Designing a minibinder against an acetolactate synthase small subunit

The starting design is a 65-residue minibinder that lays two helices against the small subunit of acetolactate synthase from Eubacteriales. Every structure and binding effect described here is predicted by computation, and none is measured in a laboratory.

Target sequence: KELKPEKSVYRELIMVKVCATAEQRQGVISVADIFRAKIIDIAPESLMIELTGNQQKIDAFIGLLEGYEILELARTGIAGLGRGTEPVVRLD

Starting design: ESIVEMAIEYFENFFDENEGEEEMDDDDIEIMEDIFENLLERAKGNRRKRRRVLRLLRRLRRRRG

Predicted starting complex, target first:
């Protein structure tokens, strides 16, 4: 009934290290490009990728990387803020 | 190539598993639209894949509350 209610915005940052041979590297880069992820390191048999987004984006990204070996995954955890003039979250 | 096909299949499965009247927040829609627009560009030259991505965009946009 009402116009779009105030909602929260959520984001998480992850870093993923993926095993990729020279032949596999372009495929991993293609997944990263589709998701606008950043390649932050390139090594002889691995790539390190930074991605920010919501749960759906991150889940899809990881899902598409299932064809490659994920060596390490680091996540910041979800950060969220309410839209508009939500109640003040500062304690002072 | 096969990465684009895999991505299309992933998202087709996503909508199939979540079919119904589920609404999505505008922020979530914008994030997914960006991904689908990238897929559409990478499907350039393949009419079947482009049509599938356009269908994904329509399915996504129907979820807007």
């Amino acid at each position: 009934k009402e116009l779009k209610p105030e909602k929260s915005v959520y984001r998480e940052l992850i870093m993923v290290k993926v095993c990729a041979t020279a032949e596999q590297r372009q495929g991993v880069i293609s997944v990263a490009d589709i998701f606008r992820a950043k390649i932050i390191d390139i090594a002889p048999e691995s790539l390190m990728i930074e991605l920010t987004g919501n749960q759906q984006k991150i889940d899809a990204f990881i899902g598409l990387l299932e064809g490659y070996e994920i060596l390490e995954l680091a996540r910041t955890g979800i950060a969220g803020l309410g839209r508009g003039t939500e109640p003040v979250v500062r304690l002072d | 190539e096969s990465i684009v096909e895999m991505a299309i299949e992933y998202f087709e499965n996503f909508f199939d598993e979540n079919e119904g009247e589920e609404e999505m927040d505008d922020d979530d829609i914008e994030i997914m639209e960006d991904i689908f627009e990238n897929l559409l560009e990478r499907a350039k030259g393949n009419r079947r894949k482009r049509r599938r991505v356009l269908r994904l965009l329509r399915r996504l946009r129907r979820r807007r509350g």

On the binder's first helix, Ile3 rests on the target's Gly27, Ser30 and Val31, Ala7 on Leu64, Tyr10 on Ala60, and Phe11 on Phe35 and Ala60. The binder's Asp25, in a loop, and Asp26 and Asp27, on the second helix, form salt bridges with the target's Arg83, Lys4 and Arg11 respectively. The second helix continues across the target's Asn54, Lys57 and the stretch from Asp33 to Arg36. This design is the first lead, and each candidate is made from and compared with the current lead.

1. Y10I/D25F/R42F is predicted to be harmful. Ile10 keeps the contact with the target's Ala60 and adds Leu64. The phenylalanines at binder positions 25 and 42 lie against the target but give up salt bridges to its Arg83 and Asp33. The cost cannot be assigned to any one mutation.

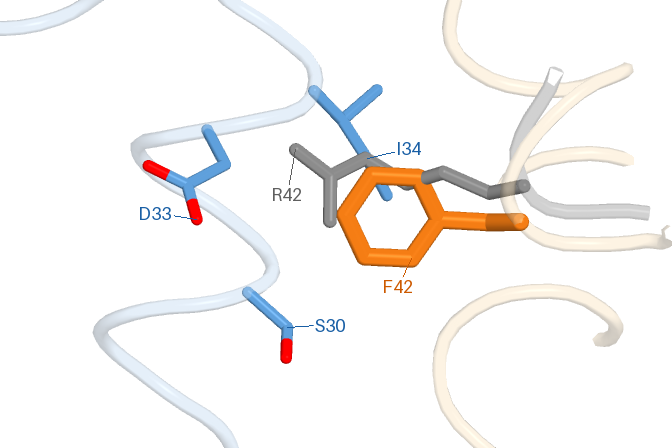
R42F beside the target's Ser30, Asp33 and Ile34, with the old side chain gray, the new one orange and target residues blue. In every panel, a dashed line is a polar contact in that particular model; the text goes by what most predictions agree on, which may be fewer bonds.

2. F11W/D25E is expected to hurt. Trp11 stays on the target's Ala60 but trades Phe35 for Gln56, and the binder's Ala7 leaves Leu64, so the larger ring may fit poorly. Glu25 keeps its charge yet holds no lasting contact.

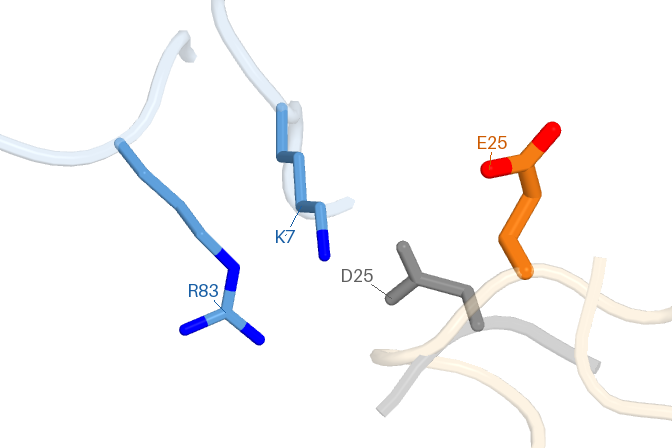
D25E with the target's Lys7 and Arg83.

3. Y10V/I31A/N38M is predicted to be very harmful. Val10 still reaches the target, but Ala31 is too short to cover its Asn54 and Lys57. Met38 cannot make the hydrogen bonds that Asn38 forms with the target's Arg36 and Ile34 backbone. Lost packing and lost polar contacts probably both matter.

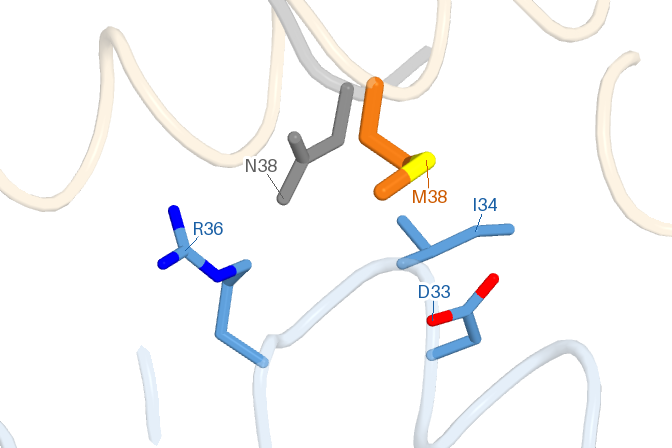
N38M with the target's Asp33, Ile34 and Arg36.

4. Y10Q/F11N/F14W is expected to hurt badly. Gln10 shifts from the target's Ala60 to Gly63 and Leu64, while Asn11 only grazes Gln56. Trp14 settles on that glutamine, but apparently cannot make up for two polar side chains replacing rings on a hydrophobic patch.

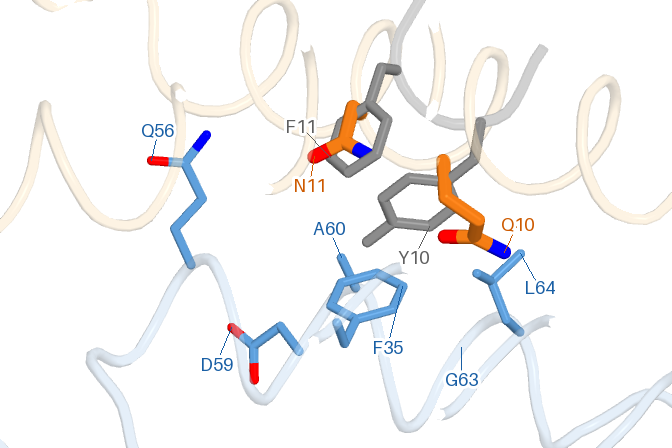
Y10Q/F11N with the target's Phe35, Gln56, Ala60 and Leu64.

5. For F11W/N38H/R42K, the predicted effect is harmful. Lys42 preserves the salt bridge to the target's Asp33, and His38 replaces the original hydrogen bonds with one to the Asp33 backbone. Trp11 again misses the target's Phe35, as in candidate 2, which casts suspicion on the larger ring.

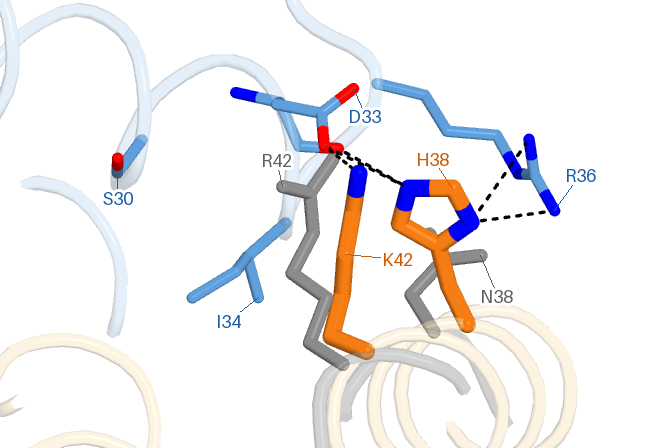
N38H/R42K with the target's Asp33, Ile34 and Arg36.

6. M6T/Y10N is predicted to be harmful. Thr6 gains contact with the target's Leu64, but Asn10 leaves Ala60. The binder's Ile3 and Phe11 also lose some packing, suggesting that the first helix sits less snugly without its tyrosine.

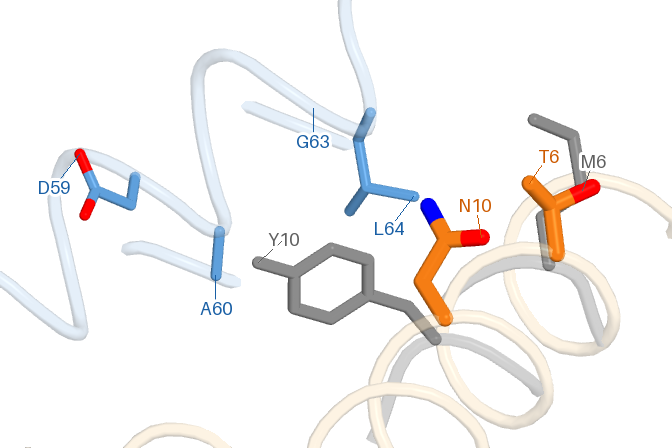
M6T/Y10N with the target's Ala60, Gly63 and Leu64.

7. D26E/I35M is expected to hurt. Glu26 loses the salt bridge to the target's Lys4. Met35 keeps the target's Phe35 but not Lys57, and the binder's Phe11 slips off Phe35. A flexible, unbranched side chain may fill this spot less well than isoleucine.

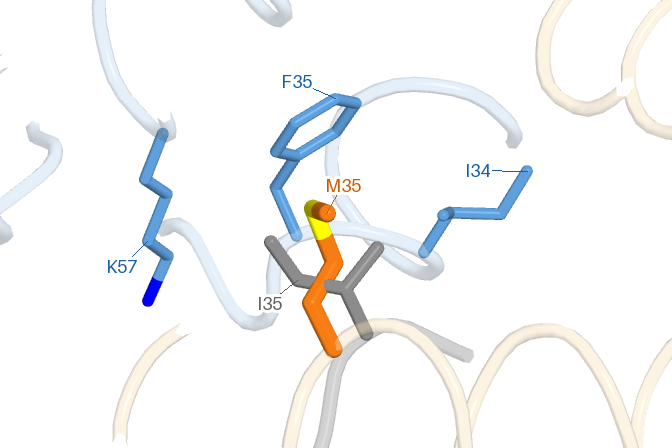
I35M with the target's Ile34, Phe35 and Lys57.

8. D27R/M32H is predicted to do considerable harm. Arg27 puts a positive charge where aspartate paired with the target's Arg11, and the binder's Asp25 also loses its bridge to Arg83. His32 makes fuller contact with the target's Gln56, but charge repulsion plausibly outweighs that.

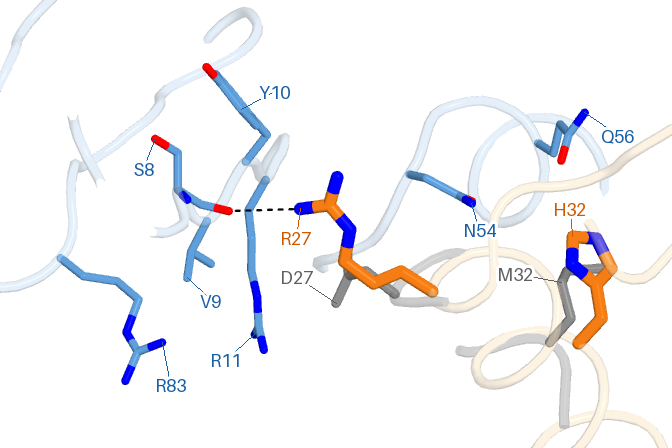
D27R/M32H with the target's Val9, Arg11 and Gln56.

9. With D27R/I31M, the prediction is harmful. Met31 retains the target's Asn54 and Lys57 and extends to Arg11 and Gly53. Arg27 only brushes the target's Val9 and Arg11, again consistent with a basic residue being unwelcome there.

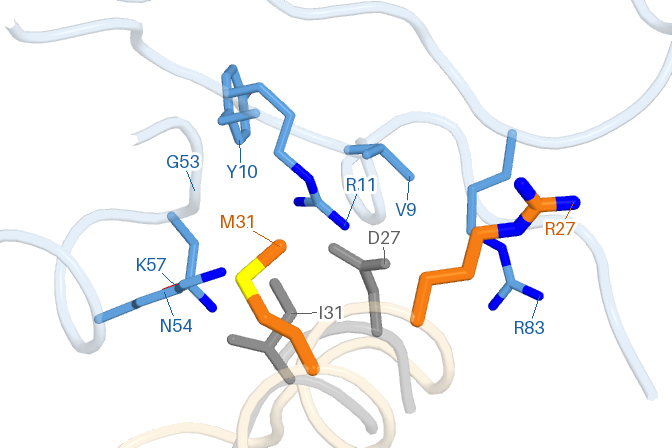
D27R/I31M with the target's Arg11, Asn54 and Lys57.

10. M6V/D27N/R42H is predicted to be harmless, with no clear gain, so the lead stays. Val6 is as peripheral as the methionine it replaces. Asn27 and His42 turn salt bridges into hydrogen bonds with the same target residues, Arg11 and Asp33. A neutral polar group seems sufficient at both sites.

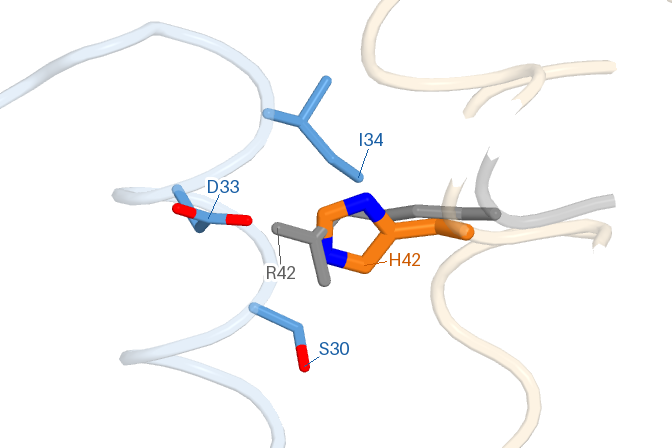
R42H with the target's Ser30, Asp33 and Ile34.

11. Y10H/F11I is expected to hurt severely. His10 moves off the target's Ala60 and hydrogen-bonds to the Leu64 backbone, while Ile11 makes no lasting contact. Hydrophobicity alone appears insufficient at binder position 11, where the ring's reach and shape may matter.

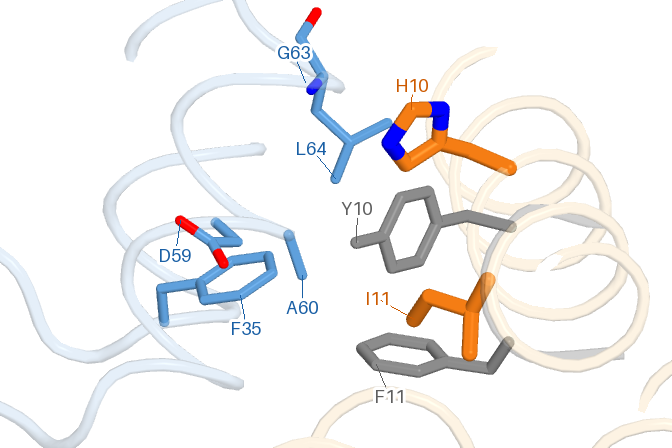
Y10H/F11I with the target's Phe35, Ala60 and Leu64.

12. Y10I/F11M/D28R is predicted to be very harmful. No reliable binding arrangement emerges, so the new contacts are unknown. The mutations remove both binder rings from the target's Ala60 and replace the acidic partner of its Asn54 with arginine.

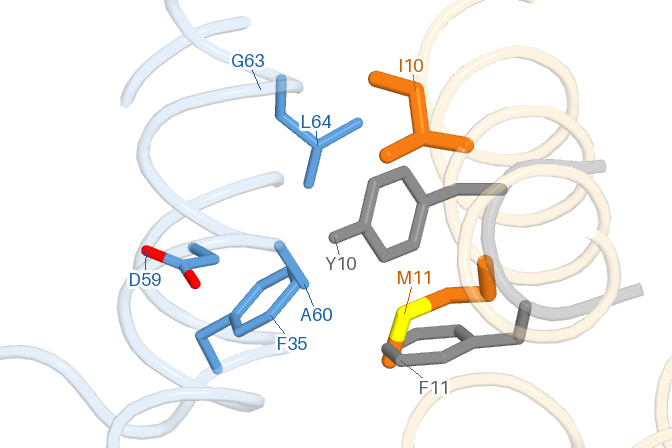
Y10I/F11M with the target's Phe35, Ala60 and Leu64.

13. I3V/I31L/D34A is expected to hurt. Val3 touches the same target residues as isoleucine. Leu31 shifts from the target's Lys57 toward Arg11 and Gly53, and Ala34 gives up both packing and a salt bridge with Arg36. These second-helix changes are the likelier causes.

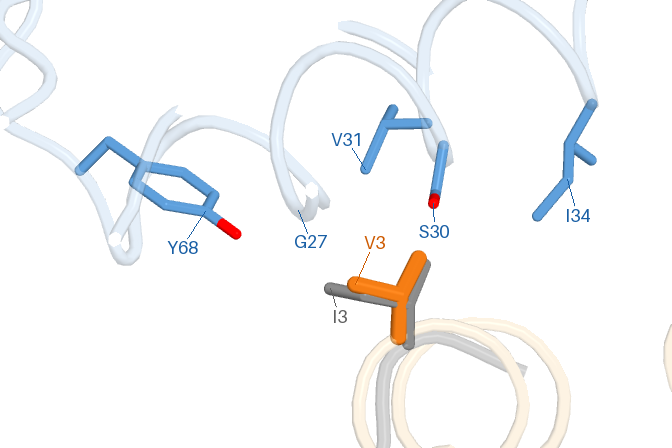
I3V with the target's Gly27, Ser30 and Val31.

14. Predictions for D27W/L39P point to serious harm. The binder cannot be placed on the target with confidence. Tryptophan removes the charge that faces the target's Arg11, and proline probably disrupts the second helix where it meets the target's Ile34.

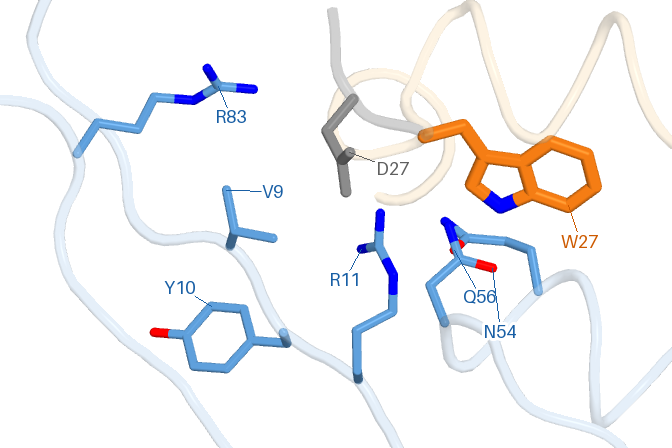
D27W laid onto the current lead's pose, with the target's Val9 and Arg11.

15. Y10V/N38W/L39I is predicted to be very harmful. Here too the pose is uncertain, leaving no contacts to explain the result. Like candidate 3, it shrinks the binder's Tyr10 and replaces the hydrogen-bonding Asn38 with a larger residue. The effect of Ile39 cannot be separated out.

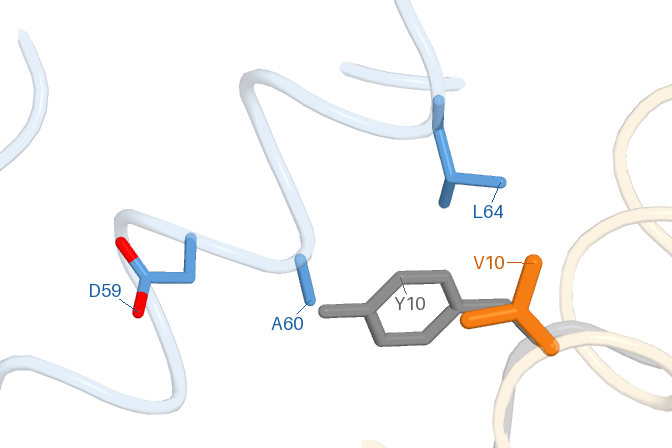
Y10V laid onto the current lead's pose, with the target's Asp59, Ala60 and Leu64.

16. M32L/I35V is expected to make little difference, and the lead is unchanged. Leu32 lies against the target's Gln56 and Lys57. Val35 keeps both the target's Phe35 and Lys57, unlike the methionine of candidate 7, suggesting that a compact, beta-branched side chain suits this position.

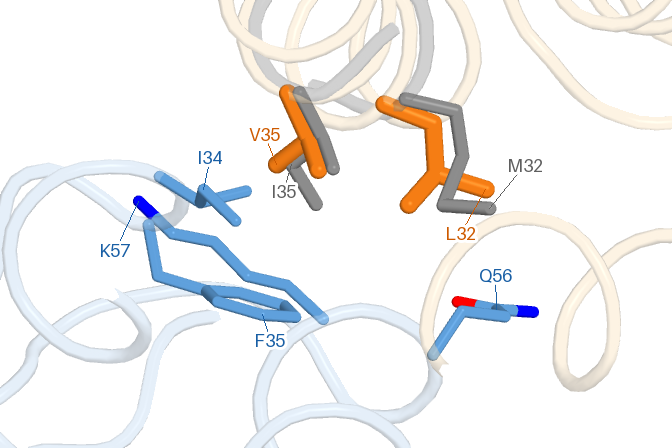
M32L/I35V with the target's Phe35, Gln56 and Lys57.

17. D25I/R42I is predicted to be harmless but does not displace the lead. Ile25 moves onto the target's Pro5, Glu6 and Tyr10, while the binder's Glu30 takes over the salt bridge to Arg83. Ile42 keeps only the target's Ile34. Neither original charge appears essential, though the replacement bridge may compensate.

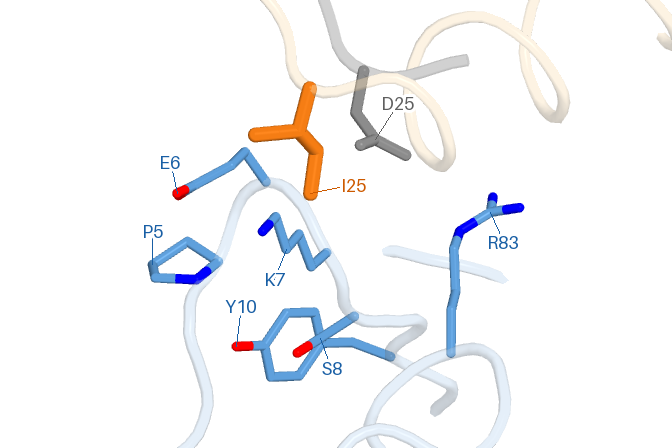
D25I with the target's Pro5, Glu6, Tyr10 and Arg83.

18. I3V/L39I is predicted to be helpful and becomes the current lead. Val3 still covers the target's Gly27, Ser30 and Val31, Ile39 still meets Ile34, and the binder's Asp25 loses its packing on Lys7. The contacts do not explain the gain, although a subtly better fit is possible. Both mutations appear in earlier candidates that fare worse, which suggests their companions were responsible there.

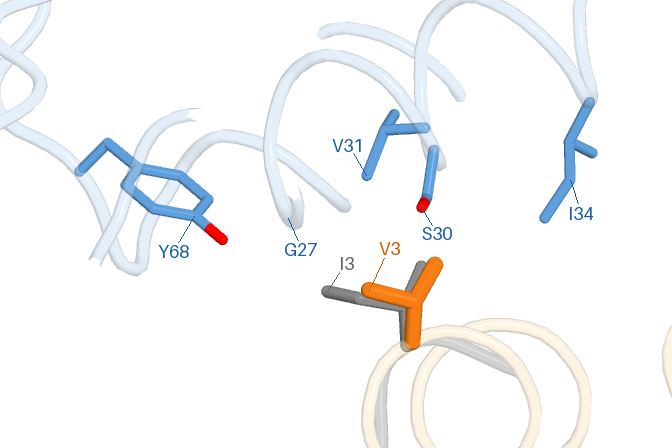
I3V with the target's Gly27, Ser30, Val31 and Ile34.

19. F14Y/R42Q/G65Q is expected to help, and it takes over as the current lead. Tyr14, like phenylalanine, only skims the target's Gln56. In the preceding lead, Arg42 contacts the target's Ser30 and Ile34 and bridges to Asp33. Gln42 drops that bridge, stays on Ile34 and hydrogen-bonds to the Ser30 backbone. At the binder's C terminus, Gln65 packs against and hydrogen-bonds to the target's Lys7, where glycine had no lasting contact. The glutamines plausibly contribute, but neither is tested alone.

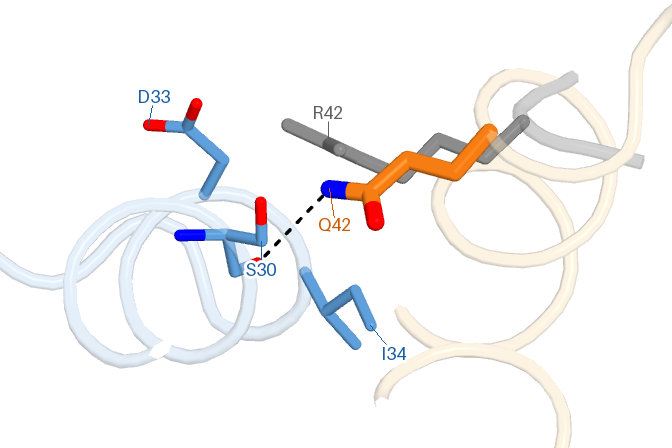
R42Q with the target's Ser30, Asp33 and Ile34.

The best design overall is candidate 19, which carries I3V/F14Y/L39I/R42Q/G65Q. It is predicted to bind better than the starting design, and its interface is modelled with confidence.

Final design: ESVVEMAIEYFENYFDENEGEEEMDDDDIEIMEDIFENILEQAKGNRRKRRRVLRLLRRLRRRRQ

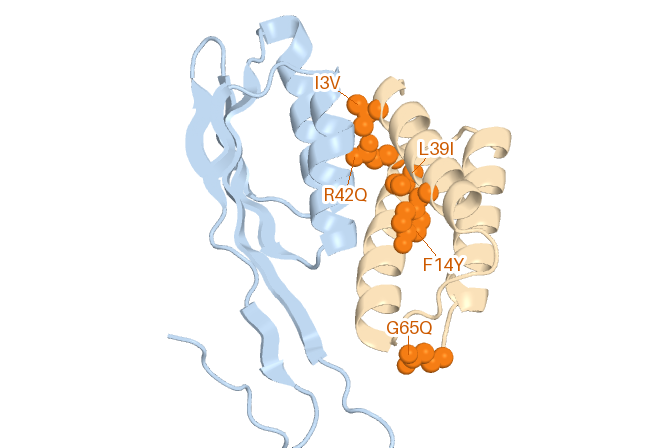
The final complex, with the target pale blue, the binder pale orange and side chains that differ from the start as orange spheres.

The predictions favor a binder that covers the target's helical surface with closely fitting hydrophobic side chains. Tyr10 and Phe11 belong over the target's Ala60, since every candidate that changes either fares worse, though always alongside other mutations. Branched aliphatic residues suit the rest: valine at binder position 3 against the target's Gly27, Ser30 and Val31, isoleucine at 31 against Asn54 and Lys57, isoleucine or valine at 35 against Phe35 and Lys57, and isoleucine at 39 against Ile34.

Around that core, the predictions favor acidic or neutral polar partners. The binder's Asp27, or asparagine, faces the target's Arg11, Asp28 meets Asn54, Asp34 pairs with Arg36, and Asn38 bonds to the Ile34 backbone. Binder positions 25 and 42 are more tolerant, and the best design has glutamines at 42 and 65, reaching the target's Ser30 and Lys7. The changes to avoid are arginine at binder positions 27 and 28, replacement of the rings at 10 and 11, alanine at 31 or 34, larger residues at 38, and proline within the second helix.